Researcher: The surface this minibinder covers is a run of short helices and loops, together with a neighbouring patch of strands and a turn, on the ribosomal protein S18 acetylase RimI from Amycolatopsis.

The target sequence is: MVHVRRLTPDDARVLREIRLRALTETPENFGSLAAVERAKPDDEWRDWLRDRAWFAAFDDEDVAVALVCGWPAEREWLVFSMWVAPQARGRGVAVRLMDAVREAAEEAGAEAIGLHVFEGNDRARRVYERLGFVHTGESEVIAGKGRRNRMRLALTRE

The starting binder, of 94 residues, is: SYREKLIKELEKIKELEKDDEKRVKLIDKTIDDLRKAKTDKELTKIAFSFIKKFVASYGGGKQAYAYPYLKNKPGVLKSLDIIIDLVAEIRENN

The two are predicted to dock like this:
């Protein structure tokens, strides 16, 4: 059983540890970002926590096992950096993290949350479709990575 | 000195990237700033700013997309890792 909470600037060390573990386990998904993030100073980790909505899932021993970032915006928040540790996969953790972002975006008055999925990542696409995300038809080519498609989840109007 | 070690690695990267005018200009500016720096804290700020901009230059301005290009430049990656380790070492000693 995991519990999900929003990280605050006081959680800078927690975020750093989770983030670097995620980048180390899946370097192909994050590129050279691990190199930059290894060099990131503490005050920039705190800025990330202030400027973005980071959520982490913790196991029964208070070990962080999953992470997601919501980037606040007036109309549509963007979701980045979803990662679930191998030992926490298959337990609905990604759904719970996405729910936390959705609730924060709804509370802030946003109309939707959006994300990008690279073509060929059918597993992620199916997860997001099951969560209610729909393709917008928008896509872009990222040099060296390929085409990614925008998906969007409209938020409840009540 | 940390300044000398940082500049040494930047010069290696400069030779490897000598045909990319934009990256050479960034490297030259970084070396100049490192030579003018007066404290180890200034060295780490200059080096980290370089790391961010240099990595992003391979990913179309996005650091997260740089690795597919950088993985094919092992000499550049080697020197970049040394610079990153030096920055971390300076911070731990201060």
């Amino acid at each position: 059983m995991v519990h999900v909470r929003r990280l605050t600037p006081d959680d800078a060390r927690v975020l750093r540890e989770i983030r670097l573990r995620a980048l180390t386990e899946t370097p192909e998904n994050f590129g050279s970002l691990a190199a930059v993030e290894r060099a990131k100073p503490d005050d920039e980790w705190r800025d990330w926590l202030r400027d973005r909505a980071w959520f982490a899932a913790f196991d029964d021993e208070d070990v962080a096992v999953a992470l997601v970032c919501g980037w606040p915006a007036e109309r549509e928040w963007l979701v980045f950096s979803m990662w679930v540790a191998p030992q926490a996969r298959g337990r609905g953790v990604a759904v719970r993290l996405m729910d936390a972002v959705r609730e924060a975006a709804e509370e802030a008055g946003a109309e939707a949350i959006g994300l990008h999925v690279f073509e060929g990542n059918d597993r992620a696409r199916r997860v997001y479709e099951r969560l209610g995300f729909v393709h917008t038809g928008e896509s872009e080519v990222i040099a060296g990575k390929g085409r990614r498609n925008r998906m969007r989840l409209a938020l409840t109007r009540e | 000195s940390y300044r000398e070690k940082l500049i040494k690695e930047l010069e290696k990267i400069k030779e490897l990237e000598k045909d990319d005018e934009k990256r050479v200009k960034l490297i030259d500016k970084t070396i100049d700033d490192l030579r003018k720096a007066k404290t180890d804290k200034e060295l780490t700020k200059i080096a980290f700013s370089f790391i961010k901009k240099f990595v992003a230059s391979y990913g179309g301005g996005k650091q997260a997309y740089a690795y597919p290009y950088l993985k094919n430049k092992p000499g550049v990656l080697k020197s970049l890792d040394i610079i990153i380790d030096l920055v971390a070492e300076i911070r731990e000693n201060n």

How do they fit together?

Modeller: All the structures and effects here are computed predictions, so real binding may differ. Binder helices 3 and 5 cover the target from Ala35 to Glu44. A binder loop and helix 4 reach the target around Gly31 and from Ile142 to Arg148. Each mutant is built on, and compared with, the best design so far, the incumbent.

Researcher: What does p.Tyr67Phe do, in helix 4?

Modeller: It scores below the starting design. Binder Tyr67 rests against target Gly31, and with phenylalanine the binder cannot be placed reliably. Only a hydroxyl is removed, which suggests that group matters, although the contacts don't show why.

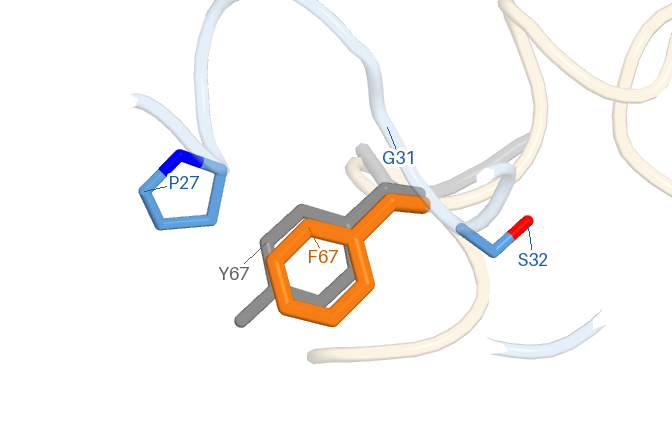
The p.Tyr67Phe mutant is laid onto the earlier pose, with the old side chain gray, the new one orange, and target Pro27, Gly31 and Ser32 blue. Throughout, dashed lines are the polar contacts of just the one model drawn; a bond that most other predictions lack is treated as absent in the text.

Researcher: And p.Phe48Met+p.Tyr67Asp, in helices 3 and 4?

Modeller: The pair is disfavored by the calculation, so the start remains the incumbent. Binder Phe48 lies against target Ala39, Lys40, Pro41 and Glu44. Its ring gives way to a flexible chain, and that of Tyr67 to a short acid. Losing aromatic surface may hurt, but no dependable pose emerges and neither substitution can be singled out.

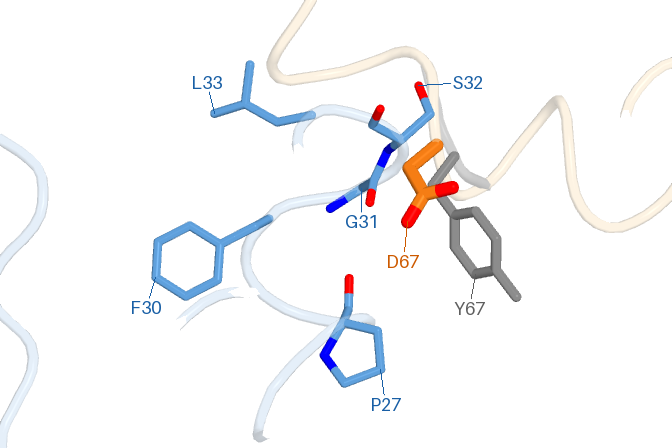
The p.Tyr67Asp substitution is overlaid on the earlier pose near target Pro27, Phe30, Gly31 and Leu33.

Researcher: What about p.Asp81Leu, in helix 5?

Modeller: Predicted affinity decreases, and aspartate stays. Binder Asp81 forms a salt bridge with target Arg38, which uncharged leucine cannot do. That is a plausible cause, though the mutant's pose is too uncertain to confirm it.

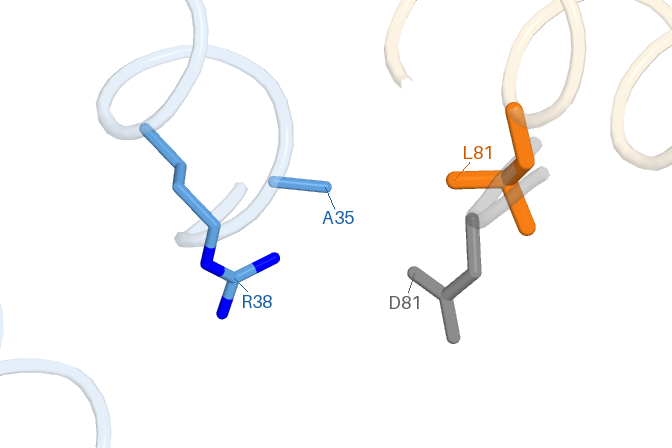
The p.Asp81Leu site appears with target Ala35 and Arg38.

Researcher: How does p.Phe48Tyr fare?

Modeller: It scores above the start and becomes the incumbent. Binder Tyr48 keeps the ring's contacts with target Ala39, Lys40, Pro41 and Glu44, and adds a hydrogen bond to Glu44. Elsewhere, binder Leu70 meets target Ser32. Tyrosine probably suits this patch because it covers the nonpolar surface while offering a hydroxyl to the nearby carboxylate.

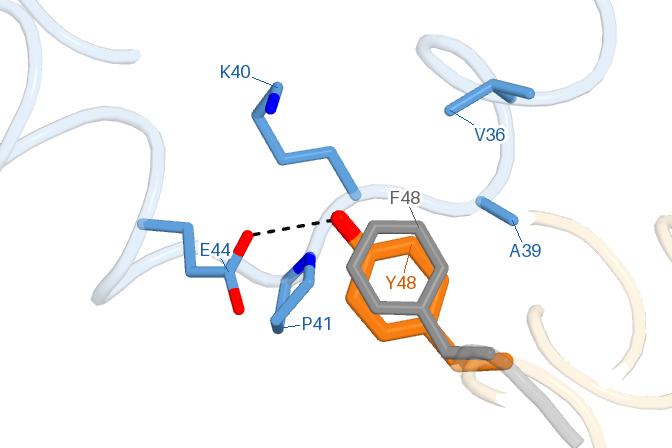
The p.Phe48Tyr substitution is shown among target Val36, Ala39, Lys40, Pro41 and Glu44.

Researcher: Suppose p.Ala88Val is added in helix 5.

Modeller: That is computed to be favorable, and it is carried forward with Tyr48. Binder Ala88 has no steady contact with the target, whereas valine just reaches target Arg16 and Arg38. Binder Leu70 loses target Ser32. The extra methyl groups may fill a little space at the rim, but such light contacts hardly explain the gain.

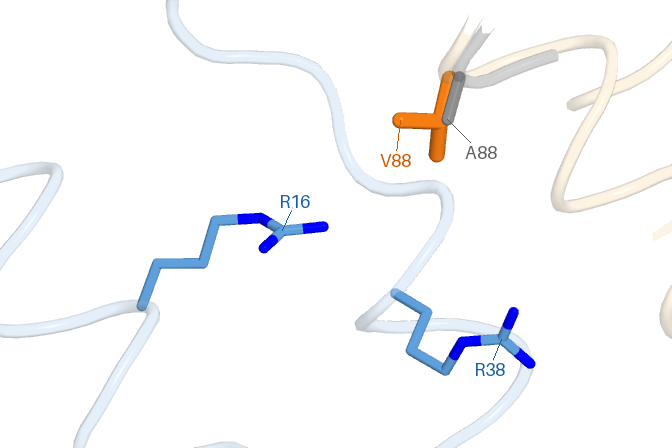
The p.Ala88Val site is drawn with target Arg16 and Arg38.

Researcher: What comes of p.Ile51Leu+p.Ile84Ala, in helices 3 and 5?

Modeller: Predicted affinity increases greatly, and both join the incumbent. Binder Leu51 sits against target Val36, as isoleucine does. At binder position 84, isoleucine contacts target Ala35 and Arg38, while alanine keeps only Ala35. Farther off, binder Val55 gains target Leu33, binder Tyr65 gains target Phe30 and Gly31, and binder Gln63 leaves target Val36. Less bulk at 84 or different branching at 51 may let the binder settle differently, but the credit belongs to the pair.

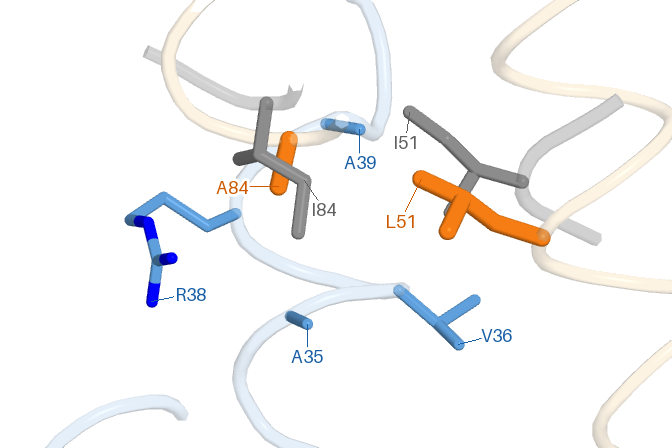
The p.Ile51Leu+p.Ile84Ala pair appears with target Ala35, Val36, Arg38 and Ala39.

Researcher: And p.Leu80Val, also in helix 5?

Modeller: It scores about level with the incumbent, which stays. Either side chain only grazes target Leu33 and Ala35, so shortening it probably costs little. Binder Lys62 gains a salt bridge to target Glu140, while binder Val55 loses target Val36 and binder Asp81 loses a backbone hydrogen bond with target Arg38.

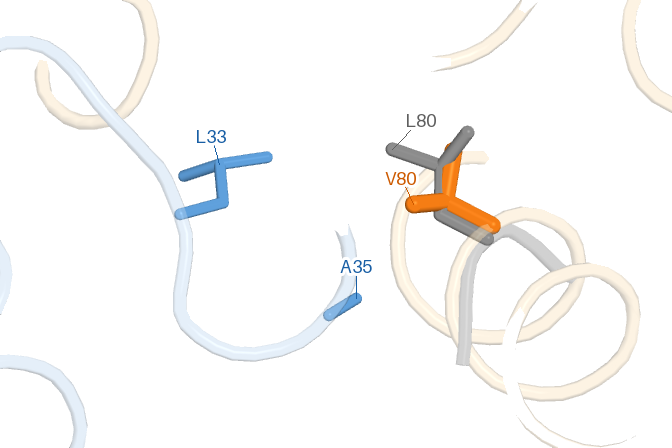
The p.Leu80Val site is shown beside target Leu33 and Ala35.

Researcher: What happens with p.Tyr67Phe+p.Arg91Val, in helices 4 and 5?

Modeller: The calculation strongly disfavors it, and neither is kept. In the incumbent, binder Tyr67 lies against target Pro27, Glu28 and Leu33; phenylalanine instead meets Glu28, Asn29 and Gly31. Binder Arg91 hydrogen-bonds to the backbone of target Ala39 and leans on Pro41, and the short, nonpolar valine does neither. Binder Tyr48 and Lys52 gain contacts, but Leu51 loses target Val36 and Tyr65 loses target Phe30 and Gly31. Since p.Tyr67Phe alone is unfavorable in the starting design, the share owed to p.Arg91Val is unclear.

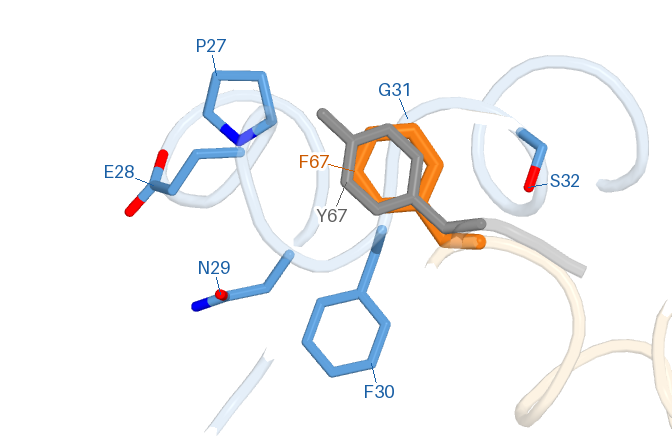
The p.Tyr67Phe site, with the old binder laid onto the new pose, appears beside target Pro27 through Ser32.

Researcher: How about p.Gln63Met, in the loop before helix 4?

Modeller: Predicted affinity is essentially unchanged, so glutamine stays. Binder Gln63 hydrogen-bonds to target Arg148, while methionine only brushes Gly31, Ile142 and Arg148. A salt bridge appears between binder Lys62 and target Glu140. Either it compensates, or the hydrogen bond may be worth little.

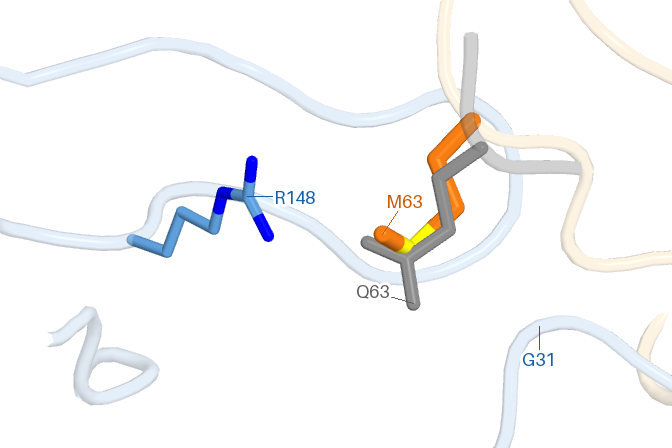
The p.Gln63Met substitution is drawn with target Gly31 and Arg148.

Researcher: And p.Tyr65Ala+p.Leu80Ile, in that loop and helix 5?

Modeller: This mutant scores far below the incumbent and is dropped. Binder Tyr65 nestles among target Phe30, Gly31, Phe118, Ile142 and Lys145, whereas alanine merely skims Gly31, Ala143 and Lys145. Binder position 80 stays marginal, with isoleucine grazing only target Ala35. Binder Leu51 loses target Val36, though binder Lys52 pairs with target Glu44. The missing ring is the likelier cause, but this pair does not isolate it.

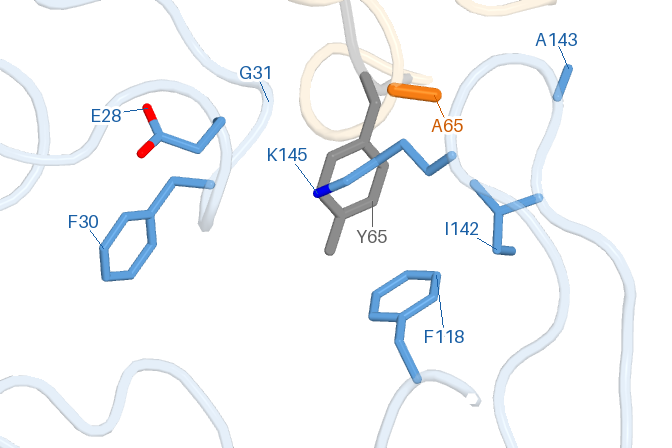
The p.Tyr65Ala site is shown with target residues including Phe30, Gly31, Phe118, Ile142 and Lys145.

Researcher: What does p.Leu51Met do?

Modeller: The calculation has no clear preference, and leucine remains. Methionine keeps target Val36 and adds Ala35. Binder Ala84 gains target Arg38 and binder Tyr65 makes a backbone hydrogen bond with target Ala143, while binder Val55 loses target Val36. Both nonpolar chains seem adequate for covering that valine.

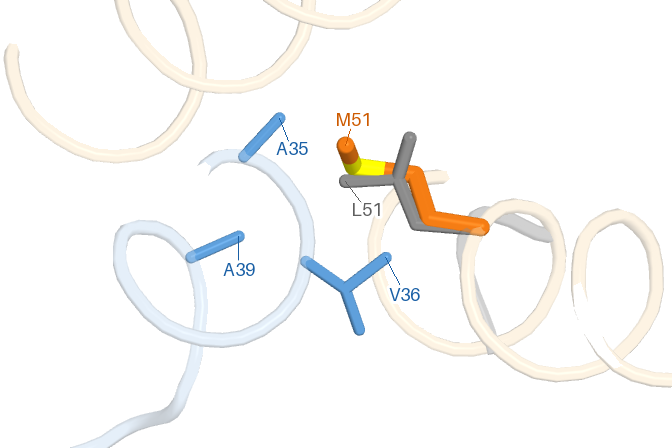
The p.Leu51Met substitution appears near target Ala35, Val36 and Ala39.

Researcher: What about p.Tyr65Leu?

Modeller: Predicted affinity decreases sharply, so tyrosine stays. Leucine keeps only a light touch on target Gly31 and Ile142, giving up Phe30, Phe118 and Lys145. Binder Tyr69 also loses target Gly144, and binder Leu51 loses target Val36, although binder Pro68 and Leu70 gain contacts. Being hydrophobic is apparently not enough here: the site seems to need a broad, flat ring.

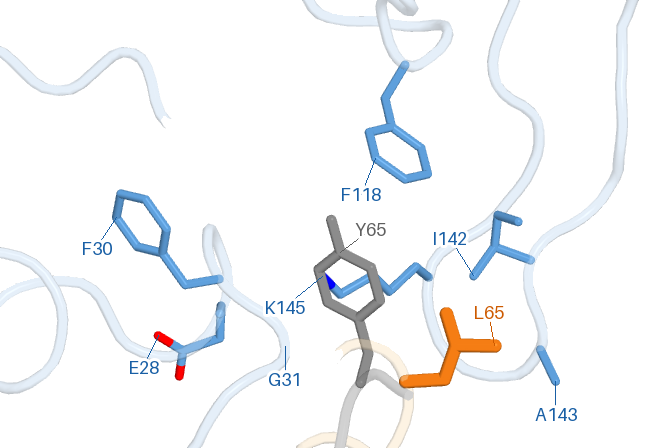
The p.Tyr65Leu site is drawn among target Phe30, Gly31, Phe118, Ile142 and Lys145.

Researcher: And p.Tyr65Phe?

Modeller: It scores on a par with the incumbent and does not replace it. Phenylalanine keeps all of tyrosine's packing partners, adding target Asn29 and a backbone-to-backbone hydrogen bond with target Ala143, which binder Ala64 now also meets. Together with the leucine result, this suggests that the ring does the work at position 65 and the hydroxyl is dispensable.

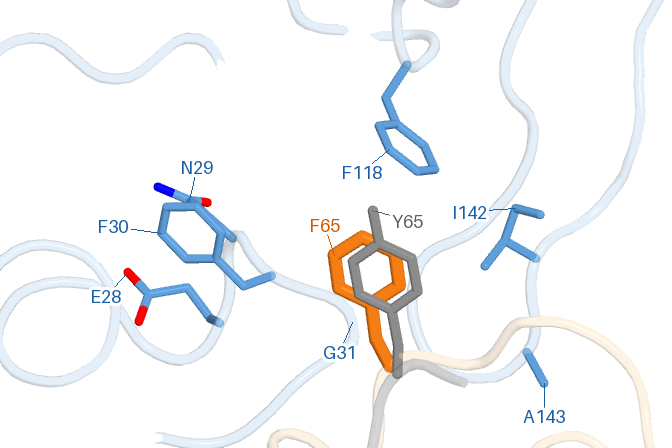
The p.Tyr65Phe substitution is shown with target Asn29, Phe30, Gly31, Phe118, Ile142 and Ala143.

Researcher: How does p.Leu70Ile+p.Leu80Val fare, in helices 4 and 5?

Modeller: It is computed to be unfavorable, and the incumbent holds. Binder Ile70 presses on target Leu33, which Leu70 only brushes. However, binder Val80 slips off Leu33, still grazing target Ala35, and binder Leu51 loses target Val36. Because p.Leu80Val alone is neutral, suspicion falls on p.Leu70Ile or the combination. Isoleucine branches close to the backbone and may fit this helix less well.

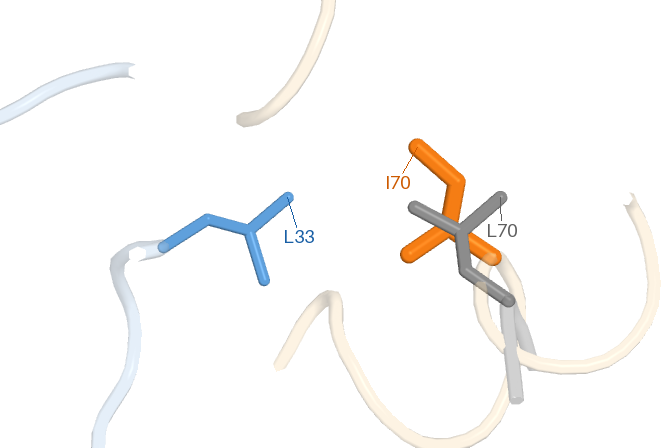
The p.Leu70Ile site appears beside target Leu33.

Researcher: What is the effect of p.Asp85Glu, in helix 5?

Modeller: It is computed to be roughly neutral, and aspartate is retained. Binder Asp85 forms a salt bridge with target Arg38, while the longer glutamate finds no lasting partner. Binder Asp81 also loses its backbone hydrogen bond with that arginine. The bridge from position 85 may add little while Asp81 still supplies a negative charge.

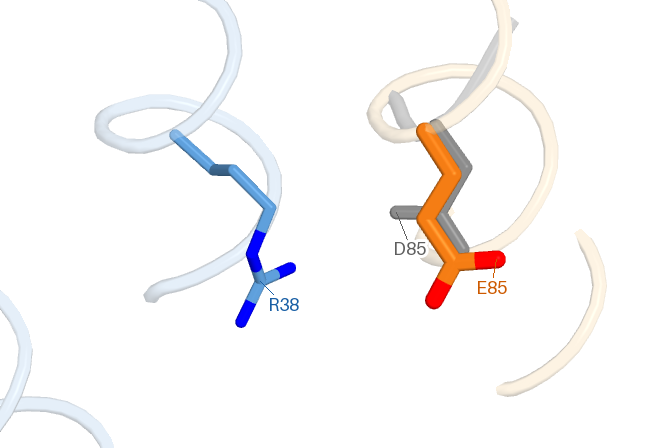
The p.Asp85Glu substitution is drawn with target Arg38.

Researcher: And p.Tyr69Met, in helix 4?

Modeller: Predicted affinity hardly moves, leaving the incumbent in place. Methionine covers target Ala143 and Gly144 as tyrosine does, but lacks its hydrogen bond to the Gly144 backbone. Binder Ala64 and Tyr65 gain contacts with target Ala143, and binder Lys52 bridges to target Glu44. These may offset the loss, or covering the turn may be enough.

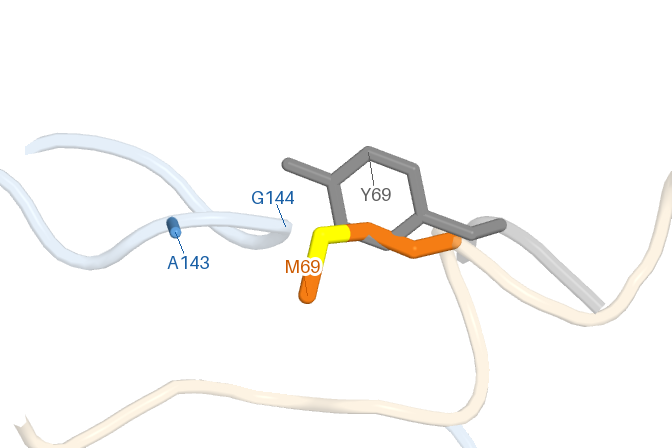
The p.Tyr69Met site is shown with target Ala143 and Gly144.

Researcher: Which design ranks best overall?

Modeller: The one carrying p.Phe48Tyr+p.Ile51Leu+p.Ile84Ala+p.Ala88Val. It scores far above the start, and its interface is predicted with confidence.

Its sequence is: SYREKLIKELEKIKELEKDDEKRVKLIDKTIDDLRKAKTDKELTKIAYSFLKKFVASYGGGKQAYAYPYLKNKPGVLKSLDIIADLVVEIRENN

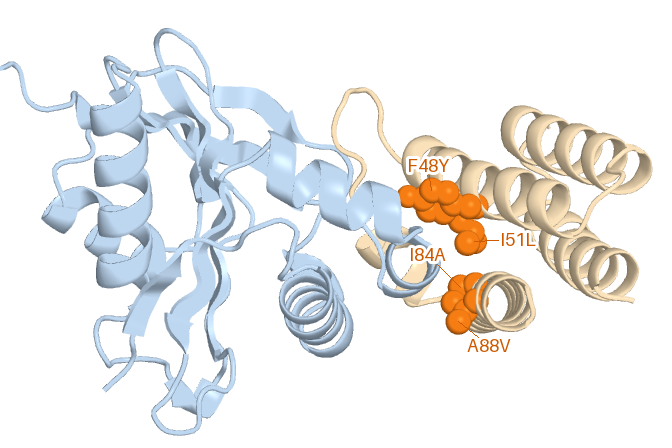
The whole final complex has the target in pale blue, the binder in pale orange, and side chains that differ from the start as orange spheres.

Researcher: So what does this target want from a binder?

Modeller: The predictions favor an aromatic ring at binder position 65, either tyrosine or phenylalanine, against target Phe30, Phe118 and Ile142. They prefer tyrosine to phenylalanine at binder position 48, where it hydrogen-bonds to target Glu44, and also at 67, for less clear reasons.

Along target Ala35 to Ala39, they favor leucine or methionine at binder position 51 together with a small alanine at 84, valine at 88, and aspartate at 81 facing target Arg38. Binder Arg91, which reaches the backbone of target Ala39, seems worth keeping, though its effect is never isolated. Binder positions 63, 69, 80 and 85 each tolerate an alternative.

The calculation argues against removing the ring at 65, replacing Tyr67, putting leucine in place of the acid at 81, or pairing isoleucine at 70 with valine at 80.